# Nanobody design against an HPt domain-containing protein

The target, an HPt domain-containing protein from Gammaproteobacteria: MHITYWTTPLHRHNSNNSVLSRIAMPIDTAQLQNLINLLGADMLQRVRQSFLEDSEPKIAQLKHAIAERDFAAIEQLSHSLKSASSNLALTELAAELAQLEAQATAHNDADFQRLYDNIESLYVQSVKALSDYF

The starting nanobody, numbered sequentially rather than by an antibody scheme: QVQLQESGGGLVQAGGSLRLSCAKSGRGFSVQTMGWFRQAPGKEREFVAAIRLASGSTNYADSVKGRFTILRDKGMNTAYLQMNSLEPEDTAVYYCAAPFFDSDTGRFYFFWGQGTQVTVSS

A model of the two together, with the target as the first chain:
């Protein structure tokens, strides 16, 4: 399967970004503007609404999966939420979900609670930022 | 799975014209929009033009308005970018893009072509 997310998955210049980490907005506004240019504002609003309806129960399911140490569920939920977040340029939330996914794949539960707390906080911030942007 | 195939790039003198094509293939999906982006050496990829396949409505970057025209065929499998009055600043790799909404998962995906080089000599 050849699935390409909104942001092109490539290695160019990514090393520079990983070295220069900083506190940033939960939304990459340049990427969001490119989405608006391609899709139009009406379609992007439909994508946002679909995201909100899908993601809220998955965040709750993720909390439960962590409490049960269900590594397969954590991996699947993290992957799904990461993909949905990336589609709306929610790059900070997607990055935290990628870390949780990787740790679940490795069966390494040492950081699950800390990562989940970060994810929940970023999710709330991201939903608010999307609302303010539209 | 969606596949996008670009064609029509090449070398042209300033003031000249080229027509790019992007053919969509694959099954089991609904694509509402096709568009073009470009990336010049050392620059970020930038939006050029988009067309809604059903309605034919278009959107253009300011830098290409009046010179470039995005078109669709009536089969809605192909989008074209007619580029007139080309300038050296239009030199870039041009990429076709198509978003895909998967109603089963609620996800959007973006499919990109491989890119086609356009070189405008002065």
């Amino acid at each position: 399967m050849h699935i390409t997310y909104w942001t092109t998955p490539l290695h160019r210049h990514n090393s520079n970004n990983s070295v220069l980490s900083r506190i940033a907005m939960p939304i990459d506004t340049a990427q969001l503007q490119n989405l608006i240019n391609l899709l139009g504002a009406d379609m992007l609003q439909r994508v946002r609404q679909s995201f909100l309806e899908d993601s809220e129960p998955k965040i709750a399911q993720l909390k439960h999966a962590i409490a049960e140490r269900d590594f397969a569920a954590i991996e699947q939920l993290s992957h799904s939420l990461k993909s949905a977040s990336s589609n709306l340029a929610l790059t900070e939330l997607a990055a935290e979900l990628a870390q949780l996914e990787a740790q679940a794949t490795a069966h390494n539960d040492a950081d699950f609670q800390r990562l989940y707390d970060n994810i929940e906080s970023l999710y709330v911030q991201s939903v608010k930022a999307l609302s303010d942007y539209f | 799975q969606v596949q996008l195939q670009e064609s029509g790039g090449g070398l042209v003198q300033a003031g000249g014209s080229l027509r790019l094509s992007c053919a969509k293939s694959g099954r089991g999906f609904s694509v509402q929009t096709m568009g073009w982006f470009r990336q010049a050496p050392g620059k970020e990829r930038e939006f050029v033009a988009a067309i809604r396949l059903a309605s034919g409505s278009t959107n253009y970057a300011d830098s290409v308005k009046g010179r470039f025209t995005i078109l669709r065929d009536k089969g809605m499998n192909t989008a074209y970018l007619q580029m007139n009055s080309l300038e050296p600043e239009d030199t870039a790799v041009y990429y076709c893009a198509a978003p895909f909404f998967d109603s089963d998962t609620g996800r959007f995906y973006f499919f990109w072509g491989q890119g086609t080089q356009v070189t405008v000599s002065s």

All structures here were modeled, so every effect on binding is a prediction rather than a measurement.

1. The first candidate carried p.Pro99Arg in CDR3, where the proline had packed against target Leu38 and Leu39. Computed binding went down sharply, and the starting nanobody remained the working design. No reliable pose emerged, probably because a long, charged side chain was a poor partner for the leucines.

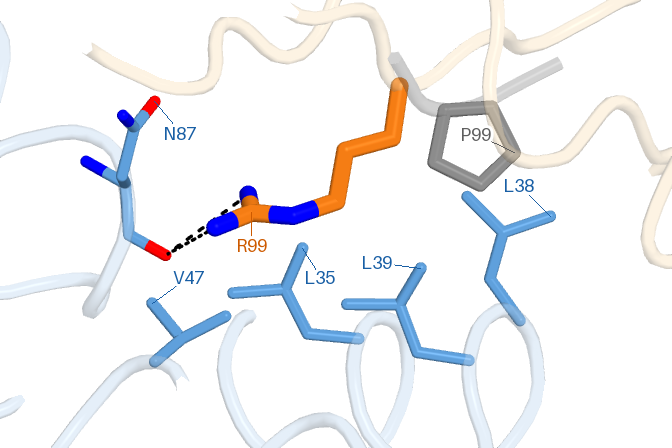
The p.Pro99Arg change, with the old side chain gray, the new one orange, and target residues including Leu38 and Leu39 blue. Throughout, dashed lines are the polar contacts of just the one model drawn; the text counts only contacts that most of the models share.

2. This candidate combined p.Arg107Lys and p.Phe108Trp in CDR3. Arg107 had no consistent partner, whereas Phe108 lay against target Val47 and Asn87 and hydrogen-bonded to Asn87 through its backbone. The pair was predicted to be severely damaging and was dropped. The binder could not be placed with confidence. The larger indole may not have fitted, but neither change was tested alone.

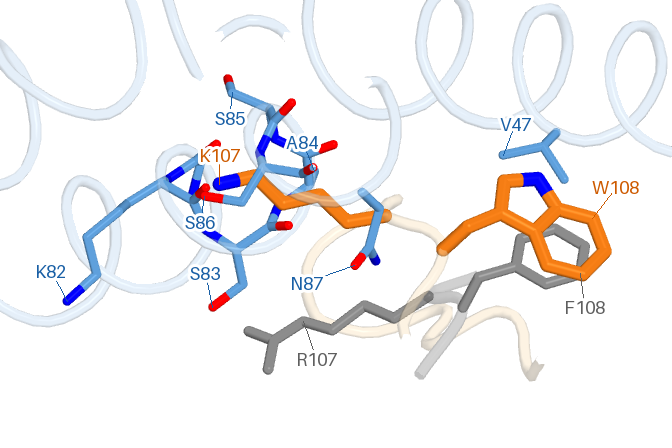
The p.Arg107Lys and p.Phe108Trp changes laid onto the earlier pose, near target Val47 and Ser83 to Asn87.

3. In CDR1, p.Thr33Ile replaced a threonine that rested on target Leu38. The candidate was predicted to bind better and became the working design. Ile33 reached target Leu39 and Met43, while binder Phe47 picked up target Leu38, and binder Phe37 and Trp112 met target Trp6. Exchanging a hydroxyl for more hydrocarbon likely suited this greasy patch.

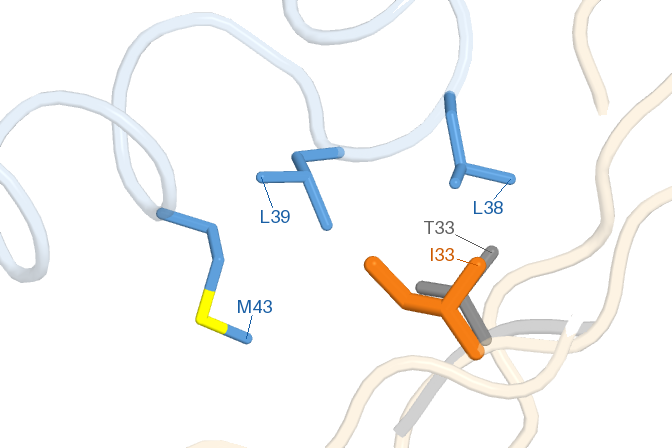
The p.Thr33Ile change beside target Leu38, Leu39 and Met43.

4. Next came p.Ile33Phe, at the isoleucine touching target Leu39 and Met43. Computed binding fell steeply, so Ile33 stayed. The model gave no trustworthy pose, which suggested that hydrophobicity was not enough and that a rigid ring was too bulky here.

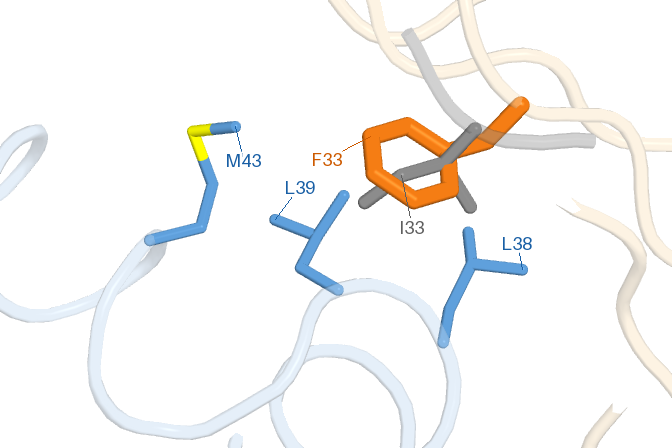
The p.Ile33Phe change with target Leu38, Leu39 and Met43.

5. With p.Ile33Met, the same contact with target Leu39 and Met43 was offered an unbranched side chain. This candidate was predicted to bind worse and was set aside. Again the pose was uncertain. Methionine is longer and more flexible than isoleucine, and perhaps filled the space less snugly.

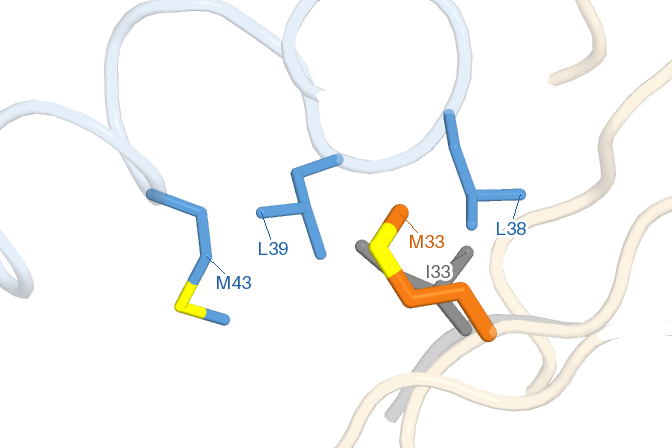
The p.Ile33Met change with target Leu38, Leu39 and Met43.

6. Two CDR3 changes came together, p.Pro99Val and p.Ser103Asp. Pro99 had sat on target Leu38 and Leu39, and Ser103 had no lasting contact. Computed binding went up, and both entered the working design. In a shifted pose, Val99 packed against target Leu39, Met43 and Val47, while Asp103 remained unpartnered. Binder Arg107 gained target Ser50 and Glu53, and binder Phe101 lost target Arg46 and Val47. Valine's nonpolar contacts were a plausible explanation, though its effect could not be separated from the aspartate's.

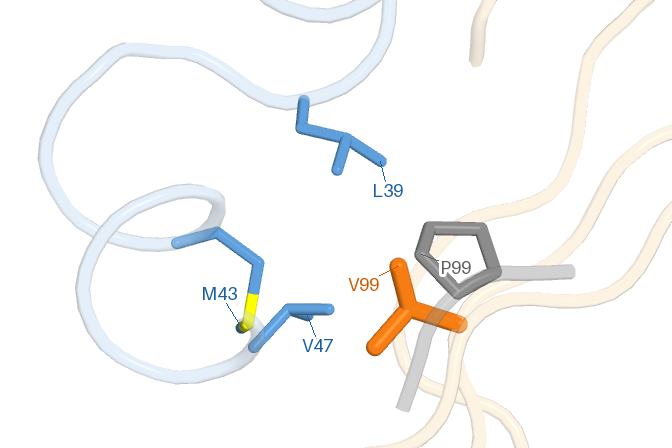
The p.Pro99Val change near target Leu39, Met43 and Val47, with the old binder laid onto the new pose.

7. The CDR3 change p.Phe110Leu removed a ring that contacted target Leu35, Leu38, Leu39 and Asn87, at a residue whose backbone also hydrogen-bonded to Asn87. It was predicted to be advantageous and was kept. Leu110 only grazed that surface, but binder Ala97 now met target Leu38, and binder Trp112 hydrogen-bonded to the backbone of target Asn87. The smaller side chain may have let its neighbors settle closer.

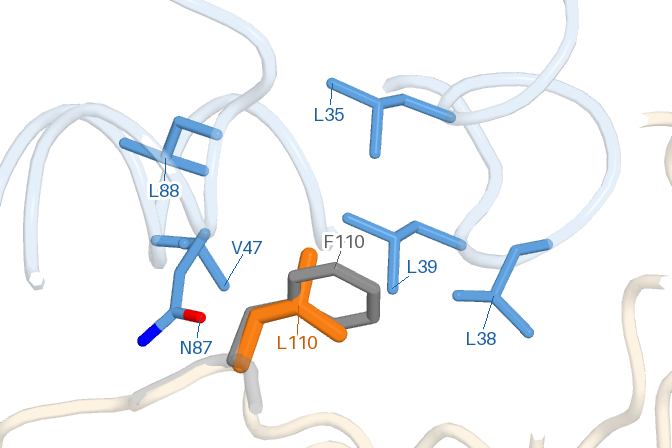
The p.Phe110Leu change among target Leu35, Leu38, Leu39, Val47, Asn87 and Leu88.

8. This candidate paired p.Gly35Tyr in CDR1 with p.Ala97Val in CDR3. The glycine had just brushed target Leu38, and the alanine had packed against it. The candidate was predicted to bind far worse, and neither change was retained. The binder moved: Tyr35 lay on target Leu39, Val97 had no steady contact, and Ile33 lost target Leu39 and Met43. The added bulk probably took up room that target Leu38 needed.

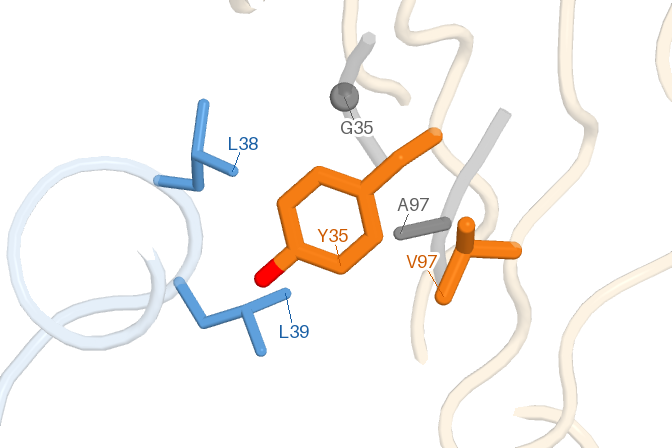
The p.Gly35Tyr and p.Ala97Val changes beside target Leu38 and Leu39.

9. In CDR1, p.Gln32Glu put a charge on a residue lying against target Met43. The change was predicted to be tolerated, with no clear gain, so Gln32 stayed. Glu32 kept the same contact, which presumably depended on the similar shape of the two side chains more than on their charge.

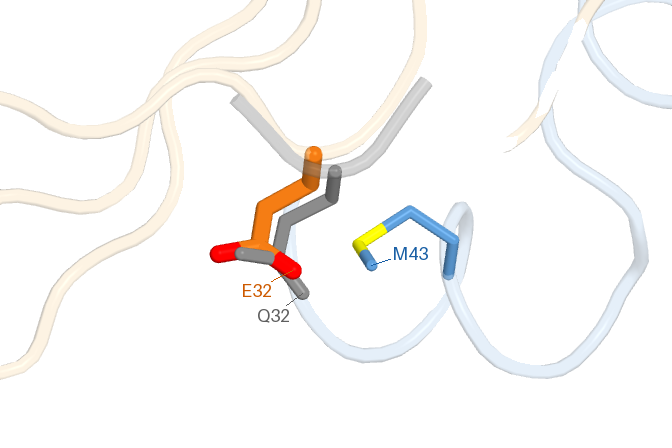
The p.Gln32Glu change next to target Met43.

10. Here p.Gly35Tyr was made alone, at the glycine lightly touching target Leu38. Computed binding went down, and the glycine was retained. Tyr35 again met target Leu39 in a displaced pose, Ile33 lost target Leu39 and Met43, and binder Phe37 lost target Asn34. New contacts from framework Glu44 and Arg45 apparently did not compensate. Tyrosine was thus unfavorable by itself, and the steeper fall in candidate 8 suggested that Val97 had added to the harm.

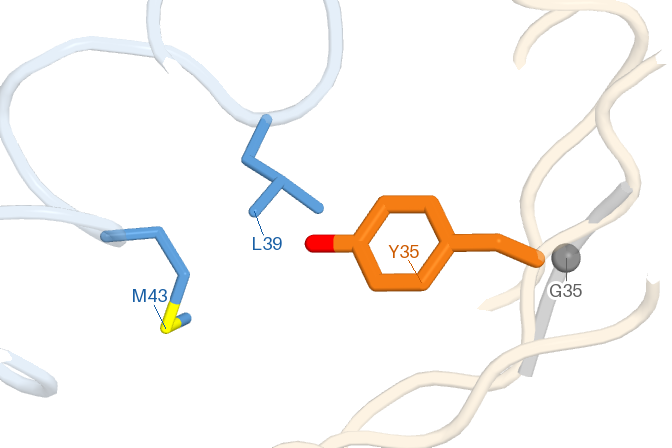
The p.Gly35Tyr change near target Leu39 and Met43, with the old binder laid onto the new pose.

11. The change p.Gln32Val shortened the side chain that leaned on target Met43. Computed binding stayed about level, and the working design was unchanged. Val32 made only glancing contact with that methionine, and binder Val99 lost target Val47. With glutamine, glutamate and valine faring alike, position 32 seemed to contribute little.

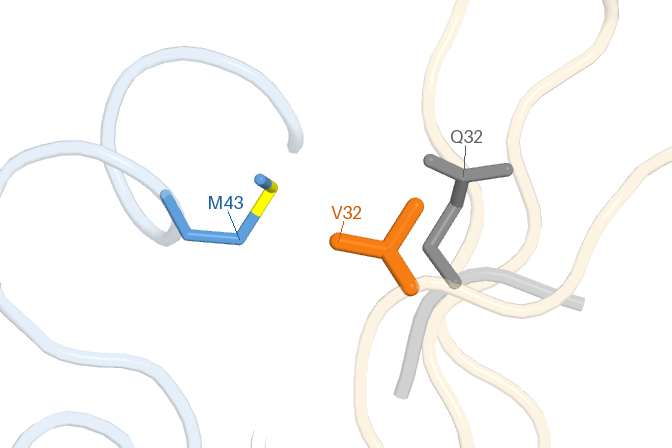
The p.Gln32Val change next to target Met43.

12. With p.Ile33Leu, the isoleucine on target Leu39 and Met43 was exchanged for its isomer. The swap was predicted to be tolerated but no better, and Ile33 remained. Leu33 packed against target Leu38 and Leu39. Binder Leu110 gained target Leu39 as binder Val99 lost it, and binder Ala97 lost target Leu38. Either branched side chain of this size appeared to fit, with the neighbors adjusting.

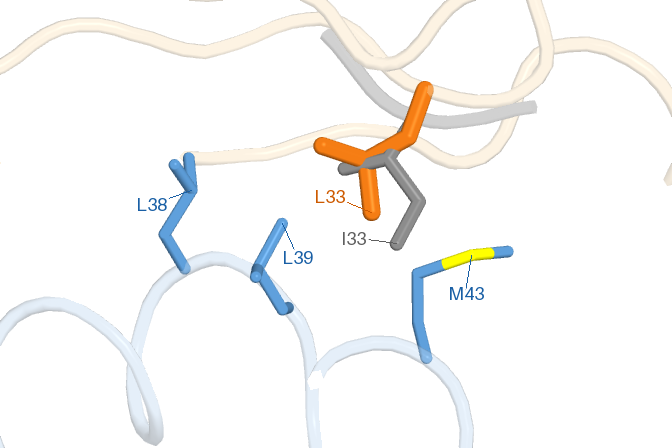
The p.Ile33Leu change with target Leu38, Leu39 and Met43.

13. Together, p.Val99Pro and p.Asp103Ser restored the starting residues at both positions. Val99 had contacted target Leu39, Met43 and Val47, while Asp103 had no regular partner. The reversal was predicted to be damaging and was not adopted. The pose shifted, Pro99 returned to target Leu38 and Leu39, Ser103 stayed unengaged, and binder Arg107 lost target Ser50 and Glu53. This supported Val99 and Asp103 as a pair with Leu110 present, still without separating them.

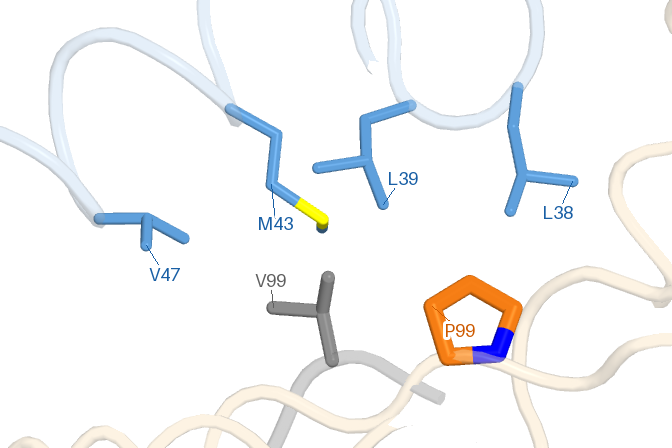
The p.Val99Pro change among target Leu38, Leu39, Met43 and Val47.

14. In CDR2, p.Asn59Asp altered a residue hydrogen-bonded to the backbone of target Asn37. The candidate was predicted to bind worse, so Asn59 stayed. Asp59 held no steady contact, and binder Ala97 lost target Leu38. The asparagine amide had probably donated its hydrogen bond to a backbone carbonyl, which a carboxylate cannot do.

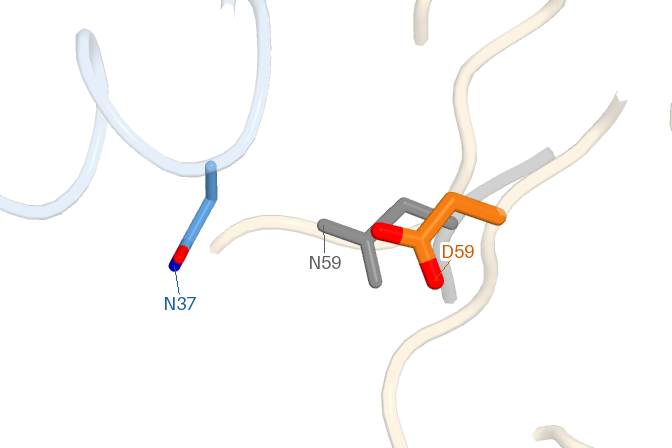
The p.Asn59Asp change beside target Asn37.

15. The CDR3 change p.Tyr109Lys replaced a tyrosine that packed against and hydrogen-bonded to target Asp54. Computed binding went up, and Lys109 joined the working design. The lysine itself had no stable contact, but the pose shifted. Binder Val99 gained target Leu38, binder Phe101 gained target Met43 and Arg46, and binder Glu44 moved away from the like charge of target Asp28, although binder Ala97 lost target Leu38. The benefit seemed indirect, and the contacts did not show why lysine produced it.

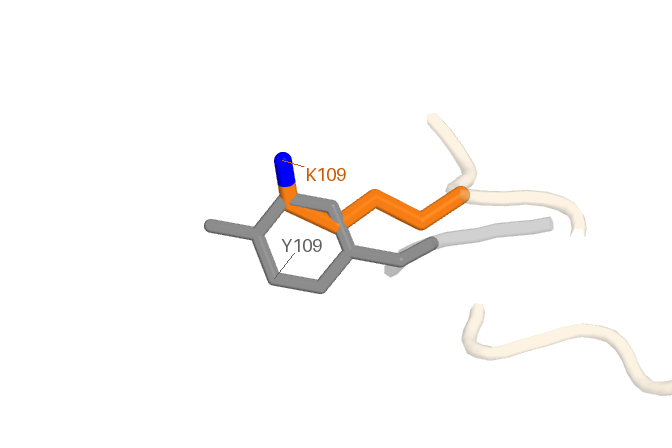
The p.Tyr109Lys change, with the old binder laid onto the new pose and no target residue close enough to draw.

16. This candidate combined p.Ile33Thr in CDR1 with p.Phe101Leu in CDR3. Ile33 had covered target Leu38, Leu39 and Met43, and Phe101 had lain against target Met43, Arg46 and Val47. Computed binding dropped heavily, and both changes were discarded. In the altered pose, Thr33 kept only target Leu39, Leu101 had no consistent contact, and binder Asp103 lost its salt bridge with target Arg46. Both smaller side chains may have thinned the hydrophobic packing, but their shares were unresolved.

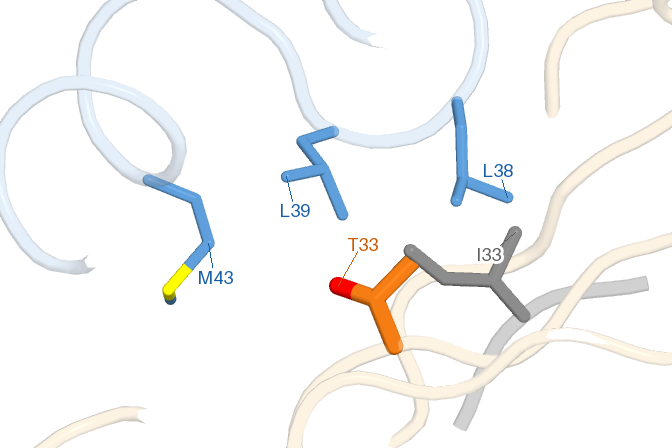
The p.Ile33Thr change with target Leu38, Leu39 and Met43.

The best design overall was candidate 15, which carried p.Thr33Ile, p.Pro99Val, p.Ser103Asp, p.Tyr109Lys and p.Phe110Leu. It had a confidently modeled interface and was predicted to bind far better than the starting nanobody.

Its sequence: QVQLQESGGGLVQAGGSLRLSCAKSGRGFSVQIMGWFRQAPGKEREFVAAIRLASGSTNYADSVKGRFTILRDKGMNTAYLQMNSLEPEDTAVYYCAAVFFDDDTGRFKLFWGQGTQVTVSS

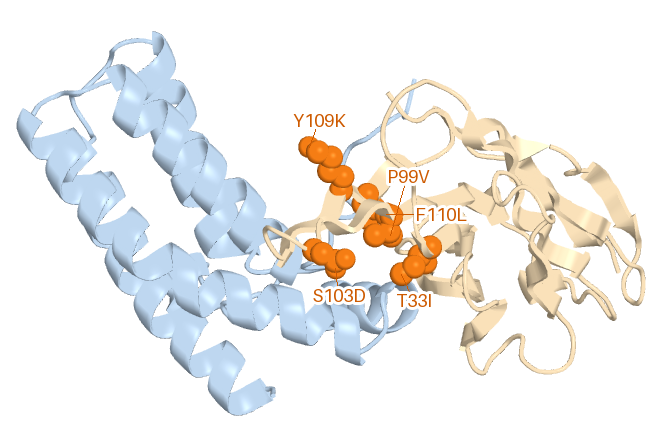
The whole final complex, with the target pale blue, the binder pale orange, and side chains that differ from the start as orange spheres.

Taken together, the predictions favored close nonpolar packing on the target's helical patch of Leu38, Leu39, Met43 and Val47. On the binder, this meant isoleucine or leucine at 33 and valine at 99, the latter tested only alongside Asp103. Binder Phe101 and Phe108 extended the packing, though neither was varied alone, and binder Phe37, Phe47 and Ala50 surrounded target Leu38.

Around that core, the predictions favored a hydrogen-bond donor at binder position 59 for the backbone of target Asn37. The final model also paired binder Arg52 with target Asp42 and binder Asp103 with target Arg46, and bonded the backbone of binder Phe108 to target Asn87. Leucine at binder 110 and lysine at 109 were preferred to the original aromatics, apparently through effects on their neighbors, while position 32 was permissive.

The predictions argued against arginine at binder position 99, phenylalanine or methionine at 33, aspartate at 59, and added bulk at Gly35, especially with a larger residue at 97. They also disfavored Lys107 with Trp108, and Thr33 with Leu101. Near target Leu38 and Leu39, the models favored moderately sized, branched side chains, with room left for the target's own leucines.